A binder for this site on a bacterial hemerythrin-like metal-binding protein faced a mixed chemical problem. The largely helical surface offered aliphatic and aromatic side chains for burial, but set them among glutamates, lysines and arginine, whose charges are costly to remove from water without a partner. The starting point was an 89-residue minibinder.

Target sequence: MAVMWTEDLSTGVSLIDEQHKELFKRVNDLLLACSKGKGREEAVKAIDFLGEYIVMHFGAEEKYMRENDFPGYQAHKKQHDGFVAEFKEIKQRMEQNGPTVDLVVKINHFLIDWLINHIKKTDKALGAFLKNKI

Starting binder sequence: GKEEQIKVLRRLAKVLGGGLPGLEVKDEEREERIKELKEVLKEAEGEVRKLIELQIEYYETRDESLREKVLRQVMKVQKNYDIFSILKQ

Backbone model:
Amino acid sequence: MAVMWTEDLSTGVSLIDEQHKELFKRVNDLLLACSKGKGREEAVKAIDFLGEYIVMHFGAEEKYMRENDFPGYQAHKKQHDGFVAEFKEIKQRMEQNGPTVDLVVKINHFLIDWLINHIKKTDKALGAFLKNKI
Amino acid sequence: GKEEQIKVLRRLAKVLGGGLPGLEVKDEEREERIKELKEVLKEAEGEVRKLIELQIEYYETRDESLREKVLRQVMKVQKNYDIFSILKQ
């Protein structure tokens, strides 16, 4: 099922929201690449770009949190590191075996559920902090 | 210098409504967006200039294959500039 960014996911910060929307687009592009018989090469290109974008997005959030003494920084970083570790395993399986049914199911459930929960529980707190920063 | 390009990035963000790269635009707003980007481009240098050039090309051609190039250039700009701090102001 395609992942849709909806207004209830808004952090109140346009830059963060735009990057979240791009993340959802990239997850959908990956799933499409896996489903249309496009083959291993297209799926690997899609997951490579998604990974680069995720690392950039997390890095930017973490840098801002450190530089502004965001009290949730350590919890955010721990969640980010856990995701990156799981994503690396998914990427390695894609490179080795291509978009197998088991892998596609894992991508669909892991990436979508993680992103929505992360946004709702942690990135909205960052957005509120940014809006209320003294 | 870097301080001058920070000012360029703030102007760019205003043109784009606070987002970056701001690739979603209504058809009726597209031509005005291109005009504004070309004005900002006059003061842009280095990686910031490359970003704005790609944004203009994306809008002018409507070539979705350029989307990834624009996003990679945003990632390069974000390595050299604290975009969150710049765009917050």
């Amino acid at each position: 099922m395609a992942v849709m960014w909806t207004e209830d996911l808004s952090t109140g910060v346009s830059l963060i929201d735009e990057q979240h929307k791009e993340l959802f687009k990239r997850v959908n592009d990956l799933l499409l690449a896996c489903s249309k018989g496009k083959g291993r090469e297209e799926a690997v290109k899609a997951i490579d770009f998604l990974g680069e974008y995720i690392v950039m997005h997390f890095g930017a959030e973490e840098k801002y949190m450190r530089e502004n003494d965001f009290p949730g920084y350590q919890a955010h970083k721990k969640q980010h590191d856990g995701f990156v570790a799981e994503f690396k395993e998914i990427k390695q399986r894609m490179e080795q075996n291509g978009p197998t049914v088991d892998l596609v199911v894992k991508i669909n459930h892991f990436l979508i559920d993680w992103l929505i929960n992360h946004i709702k529980k942690t990135d909205k707190a960052l957005g509120a902090f940014l809006k209320n920063k003294i | 210098g870097k301080e001058e390009q920070i000012k360029v990035l703030r102007r760019l963000a205003k043109v784009l409504g606070g987002g970056l790269p701001g690739l979603e635009v209504k058809d009726e707003e597209r031509e005005e967006r291109i005009k504004e980007l070309k004005e900002v481009l006059k003061e842009a240098e280095g990686e910031v200039r490359k970003l704005i050039e790609l944004q203009i090309e994306y809008y002018e051609t409507r070539d979705e294959s350029l989307r990834e190039k624009v996003l990679r250039q945003v990632m390069k700009v974000q390595k050299n500039y604290d975009i969150f701090s710049i765009l917050k102001q």

All structures and binding effects described here were inferred by computation rather than observed. In the starting model, binder helix 4 lay across target Glu22, Phe49 and Met56, helix 5 met the region around target Leu15 and Tyr64, and a glycine-rich loop hydrogen-bonded through its backbone to target Glu18. Each variant was built on the best design so far, termed the template.

## Variant 1: Pro21Gln/Glu29Asp/Phe84Tyr

Before these substitutions, binder Pro21 in the loop only grazed target Glu18, Glu29 in helix 2 had no persistent target contact, and Phe84 in helix 5 rested against target Leu15, Ile16, Ala60, Glu61 and Tyr64. The resulting interface was predicted to be far more stable, and this variant became the template.

Gln21 lay against target Glu18, made a backbone hydrogen bond to it, and also hydrogen-bonded to target Tyr53. Tyr84 exchanged target Leu15 for Leu130, binder Leu20 picked up Leu15, and Asp29 remained uninvolved. Glutamine supplies a backbone NH and a side-chain amide, both absent from proline, which may have anchored the loop, although this variant alone could not apportion the credit.

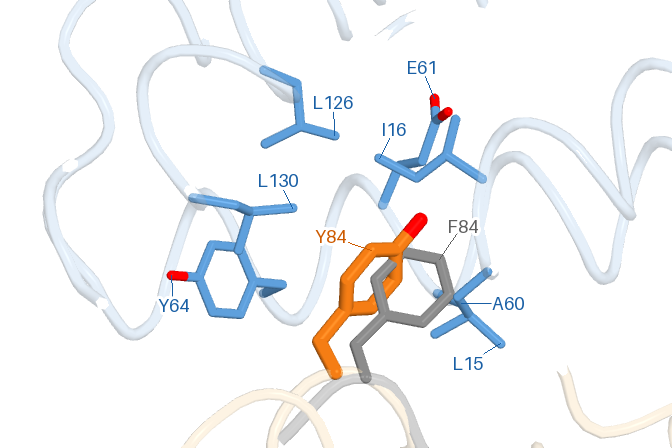
Phe84Tyr, with the old side chain in gray, the new one in orange, and target residues including Ile16, Tyr64 and Leu130 in blue. Dashes in these pictures mark polar contacts in a single prediction; some don't hold up in repeat predictions, and the text doesn't count them.

## Variant 2: Tyr84Arg

Arginine replaced binder Tyr84, whose ring sat among target Ile16, Ala60, Glu61, Tyr64 and Leu130. Judged against the template, Tyr84Arg conferred greatly diminished predicted binding. The arginine kept none of that packing and merely brushed target Glu67, Asn68 and Ile134. This mostly nonpolar pocket apparently suited an aromatic ring better than a flexible cation, despite the nearby glutamates.

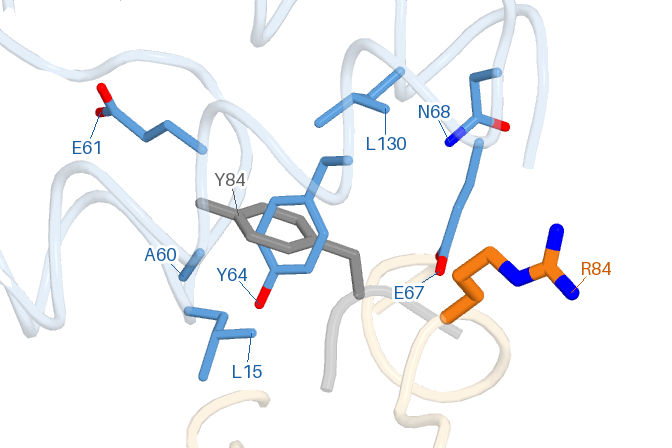
Tyr84Arg, shown with target residues including Glu61, Tyr64, Glu67 and Asn68.

## Variant 3: Gly22Ala

Binder Gly22, a loop residue in marginal contact with target Glu18, was changed to alanine. Bearing this substitution, the binder was predicted to bind less strongly. Ala22 found no lasting partner, and binder Leu20 lost its hold on target Leu15. Because glycine permits backbone angles unfavorable to other residues, the methyl group may have acted by altering the loop's shape.

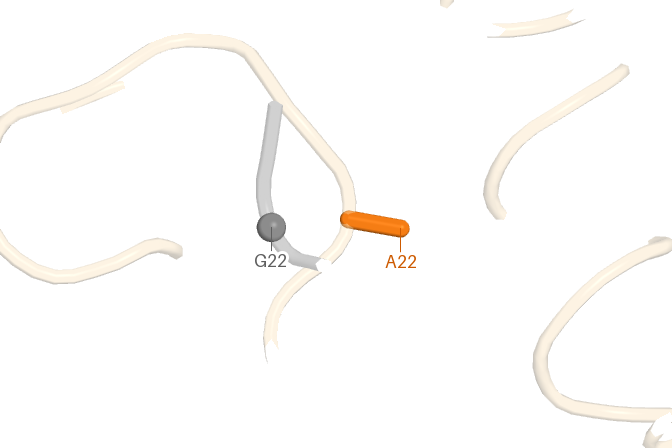
Gly22Ala, with no target residue near enough to be drawn.

## Variant 4: Gln21Pro

This substitution restored proline in place of binder Gln21, which hydrogen-bonded to target Glu18 and Tyr53. The computed affinity trailed that of the template by a wide margin, and the binder could no longer be placed reliably on the target. Since Asp29 and Tyr84 were retained, the reversion showed that the template depended on Gln21, probably through hydrogen bonds that proline cannot donate.

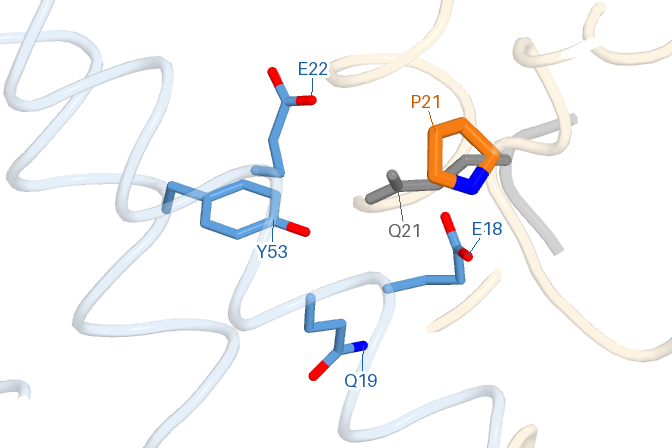
Gln21Pro beside target Glu18, Gln19, Glu22 and Tyr53.

## Variant 5: Gly17Tyr/Gly19Ile/Tyr84Phe

In the template, binder Gly17 skimmed target Ser14, Gly19 skimmed target Ser14, Leu15 and Glu18, and Tyr84 filled its pocket. With Gly17Tyr/Gly19Ile/Tyr84Phe, the modelled association seemed to deteriorate sharply. No dependable binding geometry emerged. Phenylalanine had occupied the pocket in the starting design, so suspicion fell on the two bulky loop residues, but their effects were not separated from the loss of the hydroxyl.

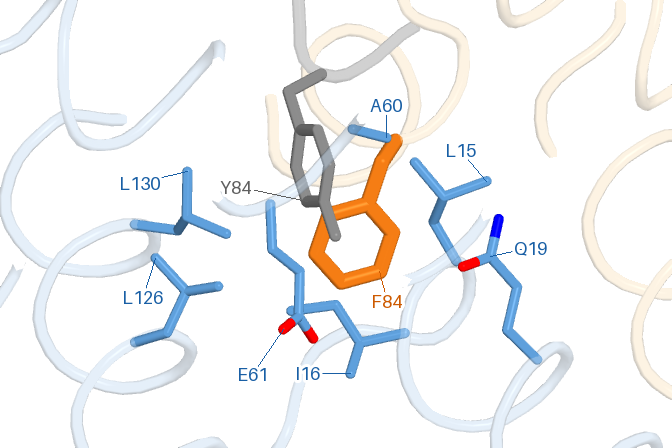
Tyr84Phe, with the variant laid onto the template's pose, near target Ile16, Ala60, Glu61 and Leu130.

## Variant 6: Leu87Phe

Phenylalanine replaced binder Leu87, which projected from helix 5 onto target Val13, Leu130 and Ile134. The modelled interface after Leu87Phe was plausibly less stable. The ring retained target Val13 and Ile134 and met Leu15 instead of Leu130. The contacts offered no clear cause, though a large, rigid ring may have fitted this patch less comfortably than an aliphatic group.

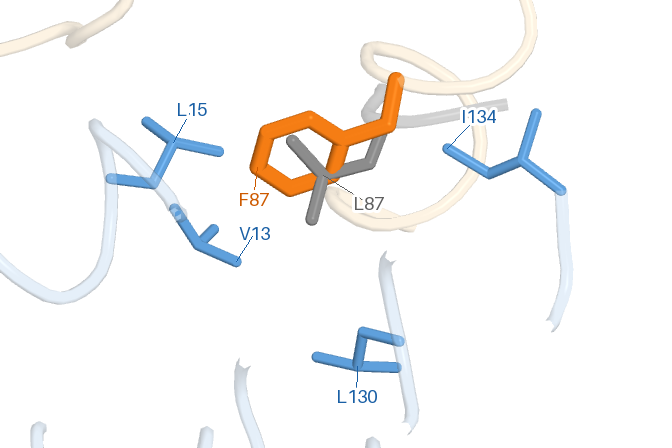
Leu87Phe among target Val13, Leu15, Leu130 and Ile134.

## Variant 7: Leu87Val

The same binder leucine, in contact with target Val13, Leu130 and Ile134, was shortened to valine. Relative to the template, Leu87Val conferred essentially no change in predicted binding, and leucine was kept.

Valine reached only target Val13. Elsewhere, binder Glu68 gained a salt bridge to target Arg26, and binder Lys88 hydrogen-bonded to the backbone of target Lys131 and Lys133. Either these gains offset the lost packing, or that packing had contributed little.

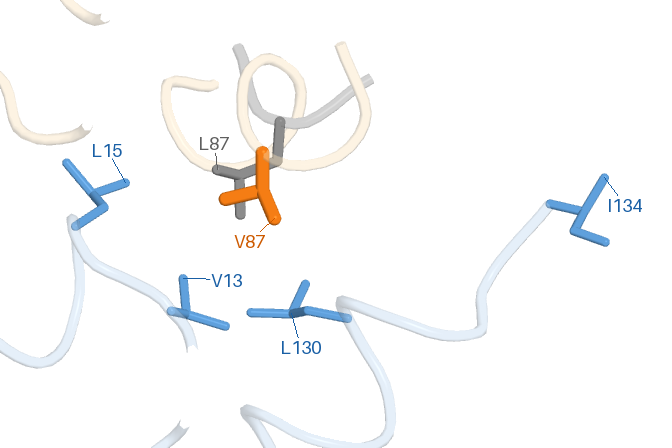
Leu87Val among target Val13, Leu15, Leu130 and Ile134.

## Variant 8: Leu71Met/Arg72Lys/Ile86Val

On binder helix 4, Leu71 lay against target Glu22 and Phe49, while Arg72 touched Phe49 and formed a salt bridge with target Glu52. Binder Ile86, in helix 5, rested on target Leu15. Bearing all three substitutions, the binder was expected to bind much less strongly.

Met71 traded target Phe49 for Tyr53, Lys72 kept Phe49 but lost the salt bridge, and Val86 made no steady contact. The hydrogen bond from binder Gln78 to target Gln19 also disappeared. Each chemically conservative substitution thus gave up an interaction, and any of them could have contributed.

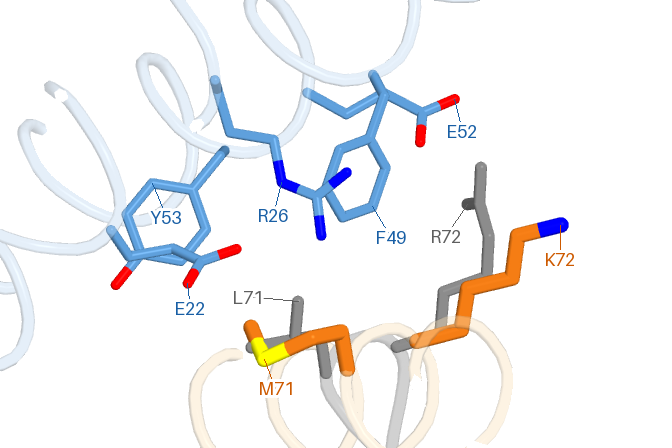
Leu71Met/Arg72Lys with target Glu22, Arg26, Phe49, Glu52 and Tyr53.

## Variant 9: Gly17His/Arg72Phe/Ile86Val

These substitutions altered binder Gly17, at the edge of target Ser14, binder Arg72, engaged with target Phe49 and Glu52, and binder Ile86, against target Leu15. The predicted affinity fell far short of the template's, and the complex had no well-defined arrangement. Phenylalanine could not have preserved the salt bridge, and histidine may have crowded the loop, but there were no reliable contacts to test either explanation.

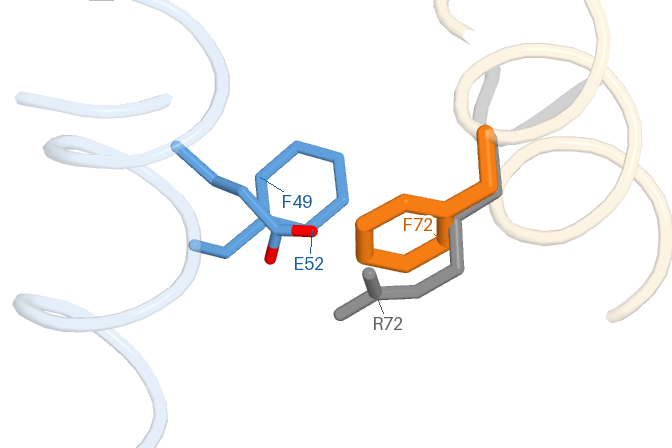
Arg72Phe, with the variant laid onto the template's pose, beside target Phe49 and Glu52.

## Variant 10: Glu68Asp

Binder Glu68, which leaned on target Phe49 from helix 4, was shortened by one methylene group. With Glu68Asp, the computed association seemed to improve, and this variant became the new template.

Asp68 retained target Phe49 and added a salt bridge to target Arg26, while binder Met75 regained contact with target Glu52. The shorter side chain may have presented its carboxylate to the arginine with less flexibility to surrender. Glutamate had formed the same bridge in variant 7, so the advantage probably lay in geometry rather than reach.

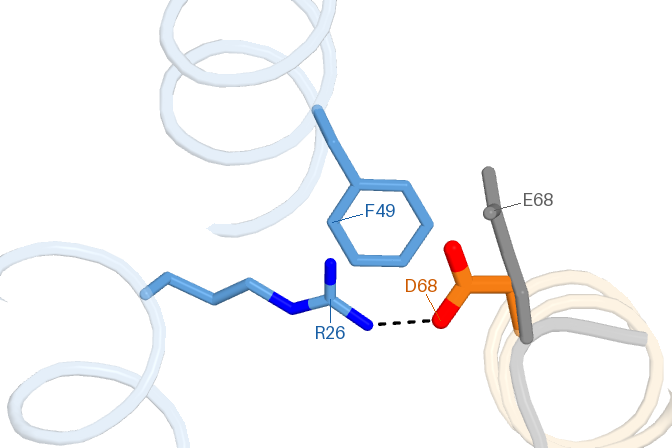
Glu68Asp beside target Arg26 and Phe49.

## Variant 11: Leu71Phe

Phenylalanine was introduced at binder Leu71, which was seated against target Glu22 and Phe49. The interface after Leu71Phe was predicted to be far less stable. Like methionine earlier, the ring kept target Glu22 but met Tyr53 in place of Phe49. Binder Gln21 lost its hydrogen bond to Tyr53, and binder Met75 and Leu20 parted from target Phe49 and Leu15, respectively. The added bulk appeared to disturb both the helix and the loop.

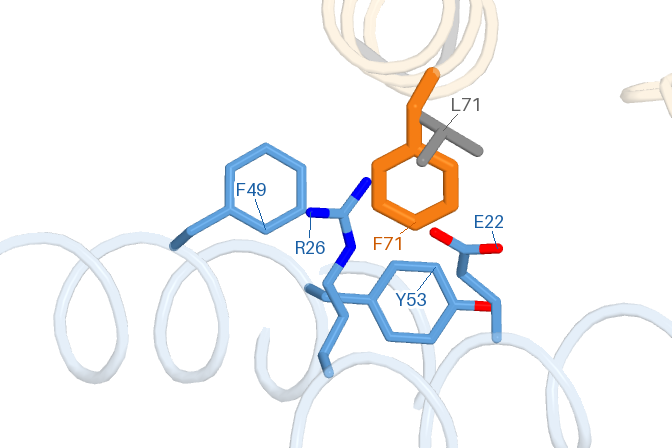
Leu71Phe with target Glu22, Arg26, Phe49 and Tyr53.

## Variant 12: Gly18Ala

Alanine replaced binder Gly18, a loop residue lightly touching target Ser14 and Leu15. Judged against the template, Gly18Ala conferred much weaker binding in the model. Ala18 grazed target Ser14 and Glu18. Binder Tyr84 gained a hydrogen bond to target Gln19, but binder Leu20, Tyr84 and Leu87 lost target Leu15, Leu130 and Val13, respectively. A small change in the loop may therefore have shifted the seating of helix 5.

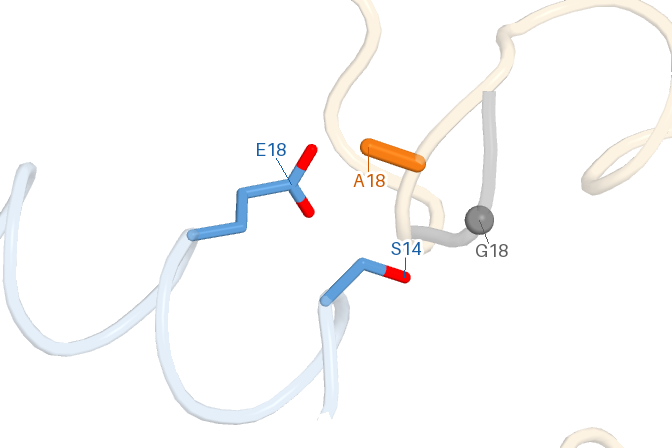
Gly18Ala near target Ser14 and Glu18.

## Variant 13: Lys88Arg

Binder Lys88, near the C terminus and in only glancing contact with target Asn68 and Ile134, became arginine. Bearing Lys88Arg, the binder was predicted to bind with roughly unchanged strength, and the template was retained. Arg88 had no consistent partner, and binder Leu87 lost target Val13, suggesting that this edge of the interface carried little weight.

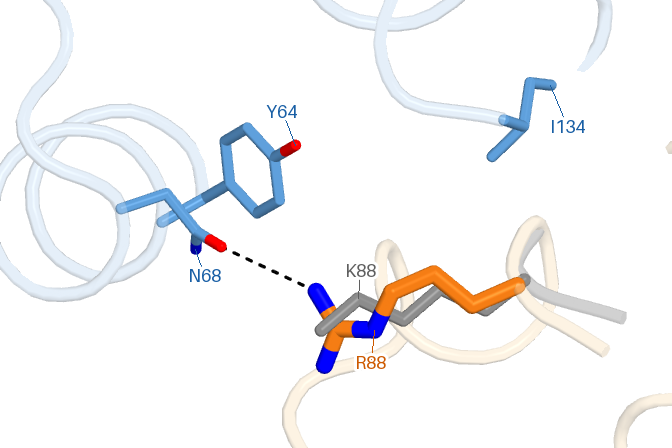
Lys88Arg near target Tyr64, Asn68 and Ile134.

## Variant 14: Arg67Glu/Arg72Tyr/Leu87Ile

Binder Arg67, in helix 4, formed a salt bridge with target Glu22 while lying against target Lys25 and near Arg26, both like-charged. Binder Arg72 engaged target Phe49 and Glu52, and binder Leu87 covered target Val13, Leu130 and Ile134. The expected affinity conferred by the triple substitution lagged far behind the template's.

No trustworthy pose was obtained. Charge reversal at position 67 might have relieved repulsion, but it would also have set a carboxylate against target Glu22, while tyrosine removed the charge facing Glu52. Loss of both salt bridges was a plausible, unisolated cause.

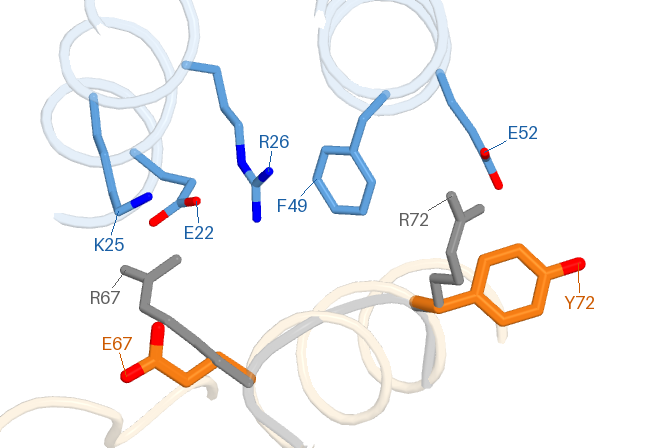
Arg67Glu/Arg72Tyr, with the variant laid onto the template's pose, near target Glu22, Lys25, Arg26, Phe49 and Glu52.

## Variant 15: Gly18Glu/Gln21Tyr/Leu71Asn

Here the substitutions fell on binder Gly18, close to target Ser14 and Leu15, binder Gln21, bonded to target Glu18 and Tyr53, and binder Leu71, against target Glu22 and Phe49. With all three, the predicted association seemed to deteriorate severely. The binder's placement was too uncertain to assign contacts. Each position had already been sensitive to a single substitution, so none could be singled out.

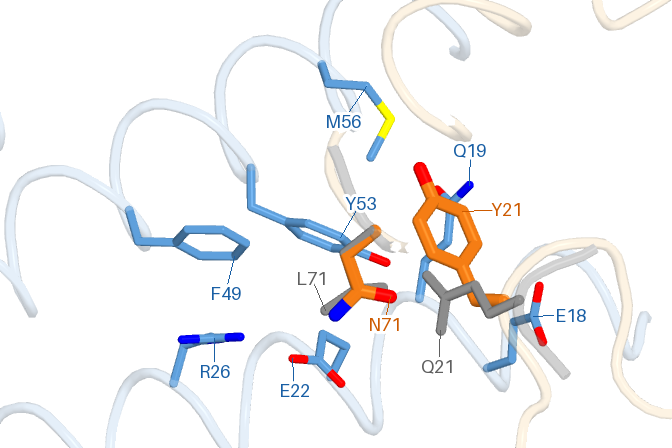
Gln21Tyr/Leu71Asn, with the variant laid onto the template's pose, near target Glu18, Glu22, Phe49 and Tyr53.

## Variant 16: Arg72Lys

Lysine alone replaced binder Arg72, which lay on target Phe49 and paired with target Glu52. The computed interface after Arg72Lys was plausibly much less stable. As in variant 8, lysine kept Phe49 but lost the salt bridge, and this substitution was now sufficient for a large predicted loss. Positive charge was evidently not enough, and pairing with Glu52 probably required arginine's longer reach and broad guanidinium group.

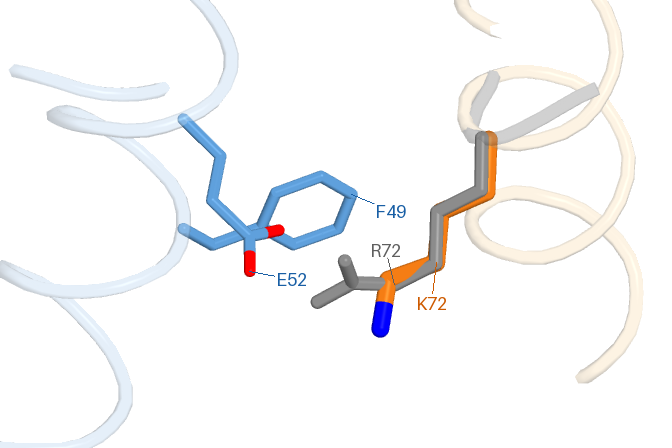
Arg72Lys beside target Phe49 and Glu52.

## The resulting design and the preferences of the site

The best design was variant 10, which carried Pro21Gln/Glu29Asp/Glu68Asp/Phe84Tyr. Its interface was modelled with confidence, and it was predicted to bind far better than the starting design.

Final binder sequence: GKEEQIKVLRRLAKVLGGGLQGLEVKDEDREERIKELKEVLKEAEGEVRKLIELQIEYYETRDESLRDKVLRQVMKVQKNYDIYSILKQ

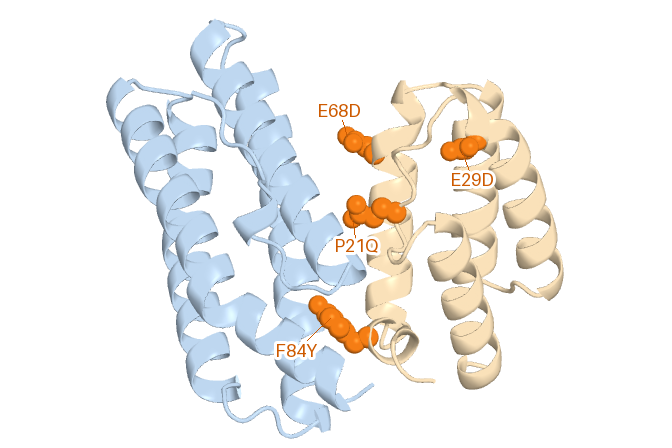
The whole final complex, with the target in pale blue, the binder in pale orange, and side chains that differ from the start as orange spheres.

In the binder's loop, the predictions favored glutamine at 21, hydrogen-bonded to target Glu18 and Tyr53, with glycines kept at 18 and 22. On helix 4 they favored aspartate at 68, leucine at 71 and arginine at 72, all gathered around target Phe49, with the two charges paired to target Arg26 and Glu52. On helix 5 they favored an aromatic ring at 84, without isolating tyrosine's merit over phenylalanine, and a modest aliphatic residue, leucine or valine, at 87. Binder Leu20, Arg67, Met75, Gln78 and Ile83 also formed part of the interface but were never varied alone.

The predictions disfavored side chains added to the loop glycines, proline at 21, phenylalanine at 71 or 87, arginine in the pocket at 84, and even a replacement as conservative as lysine at 72.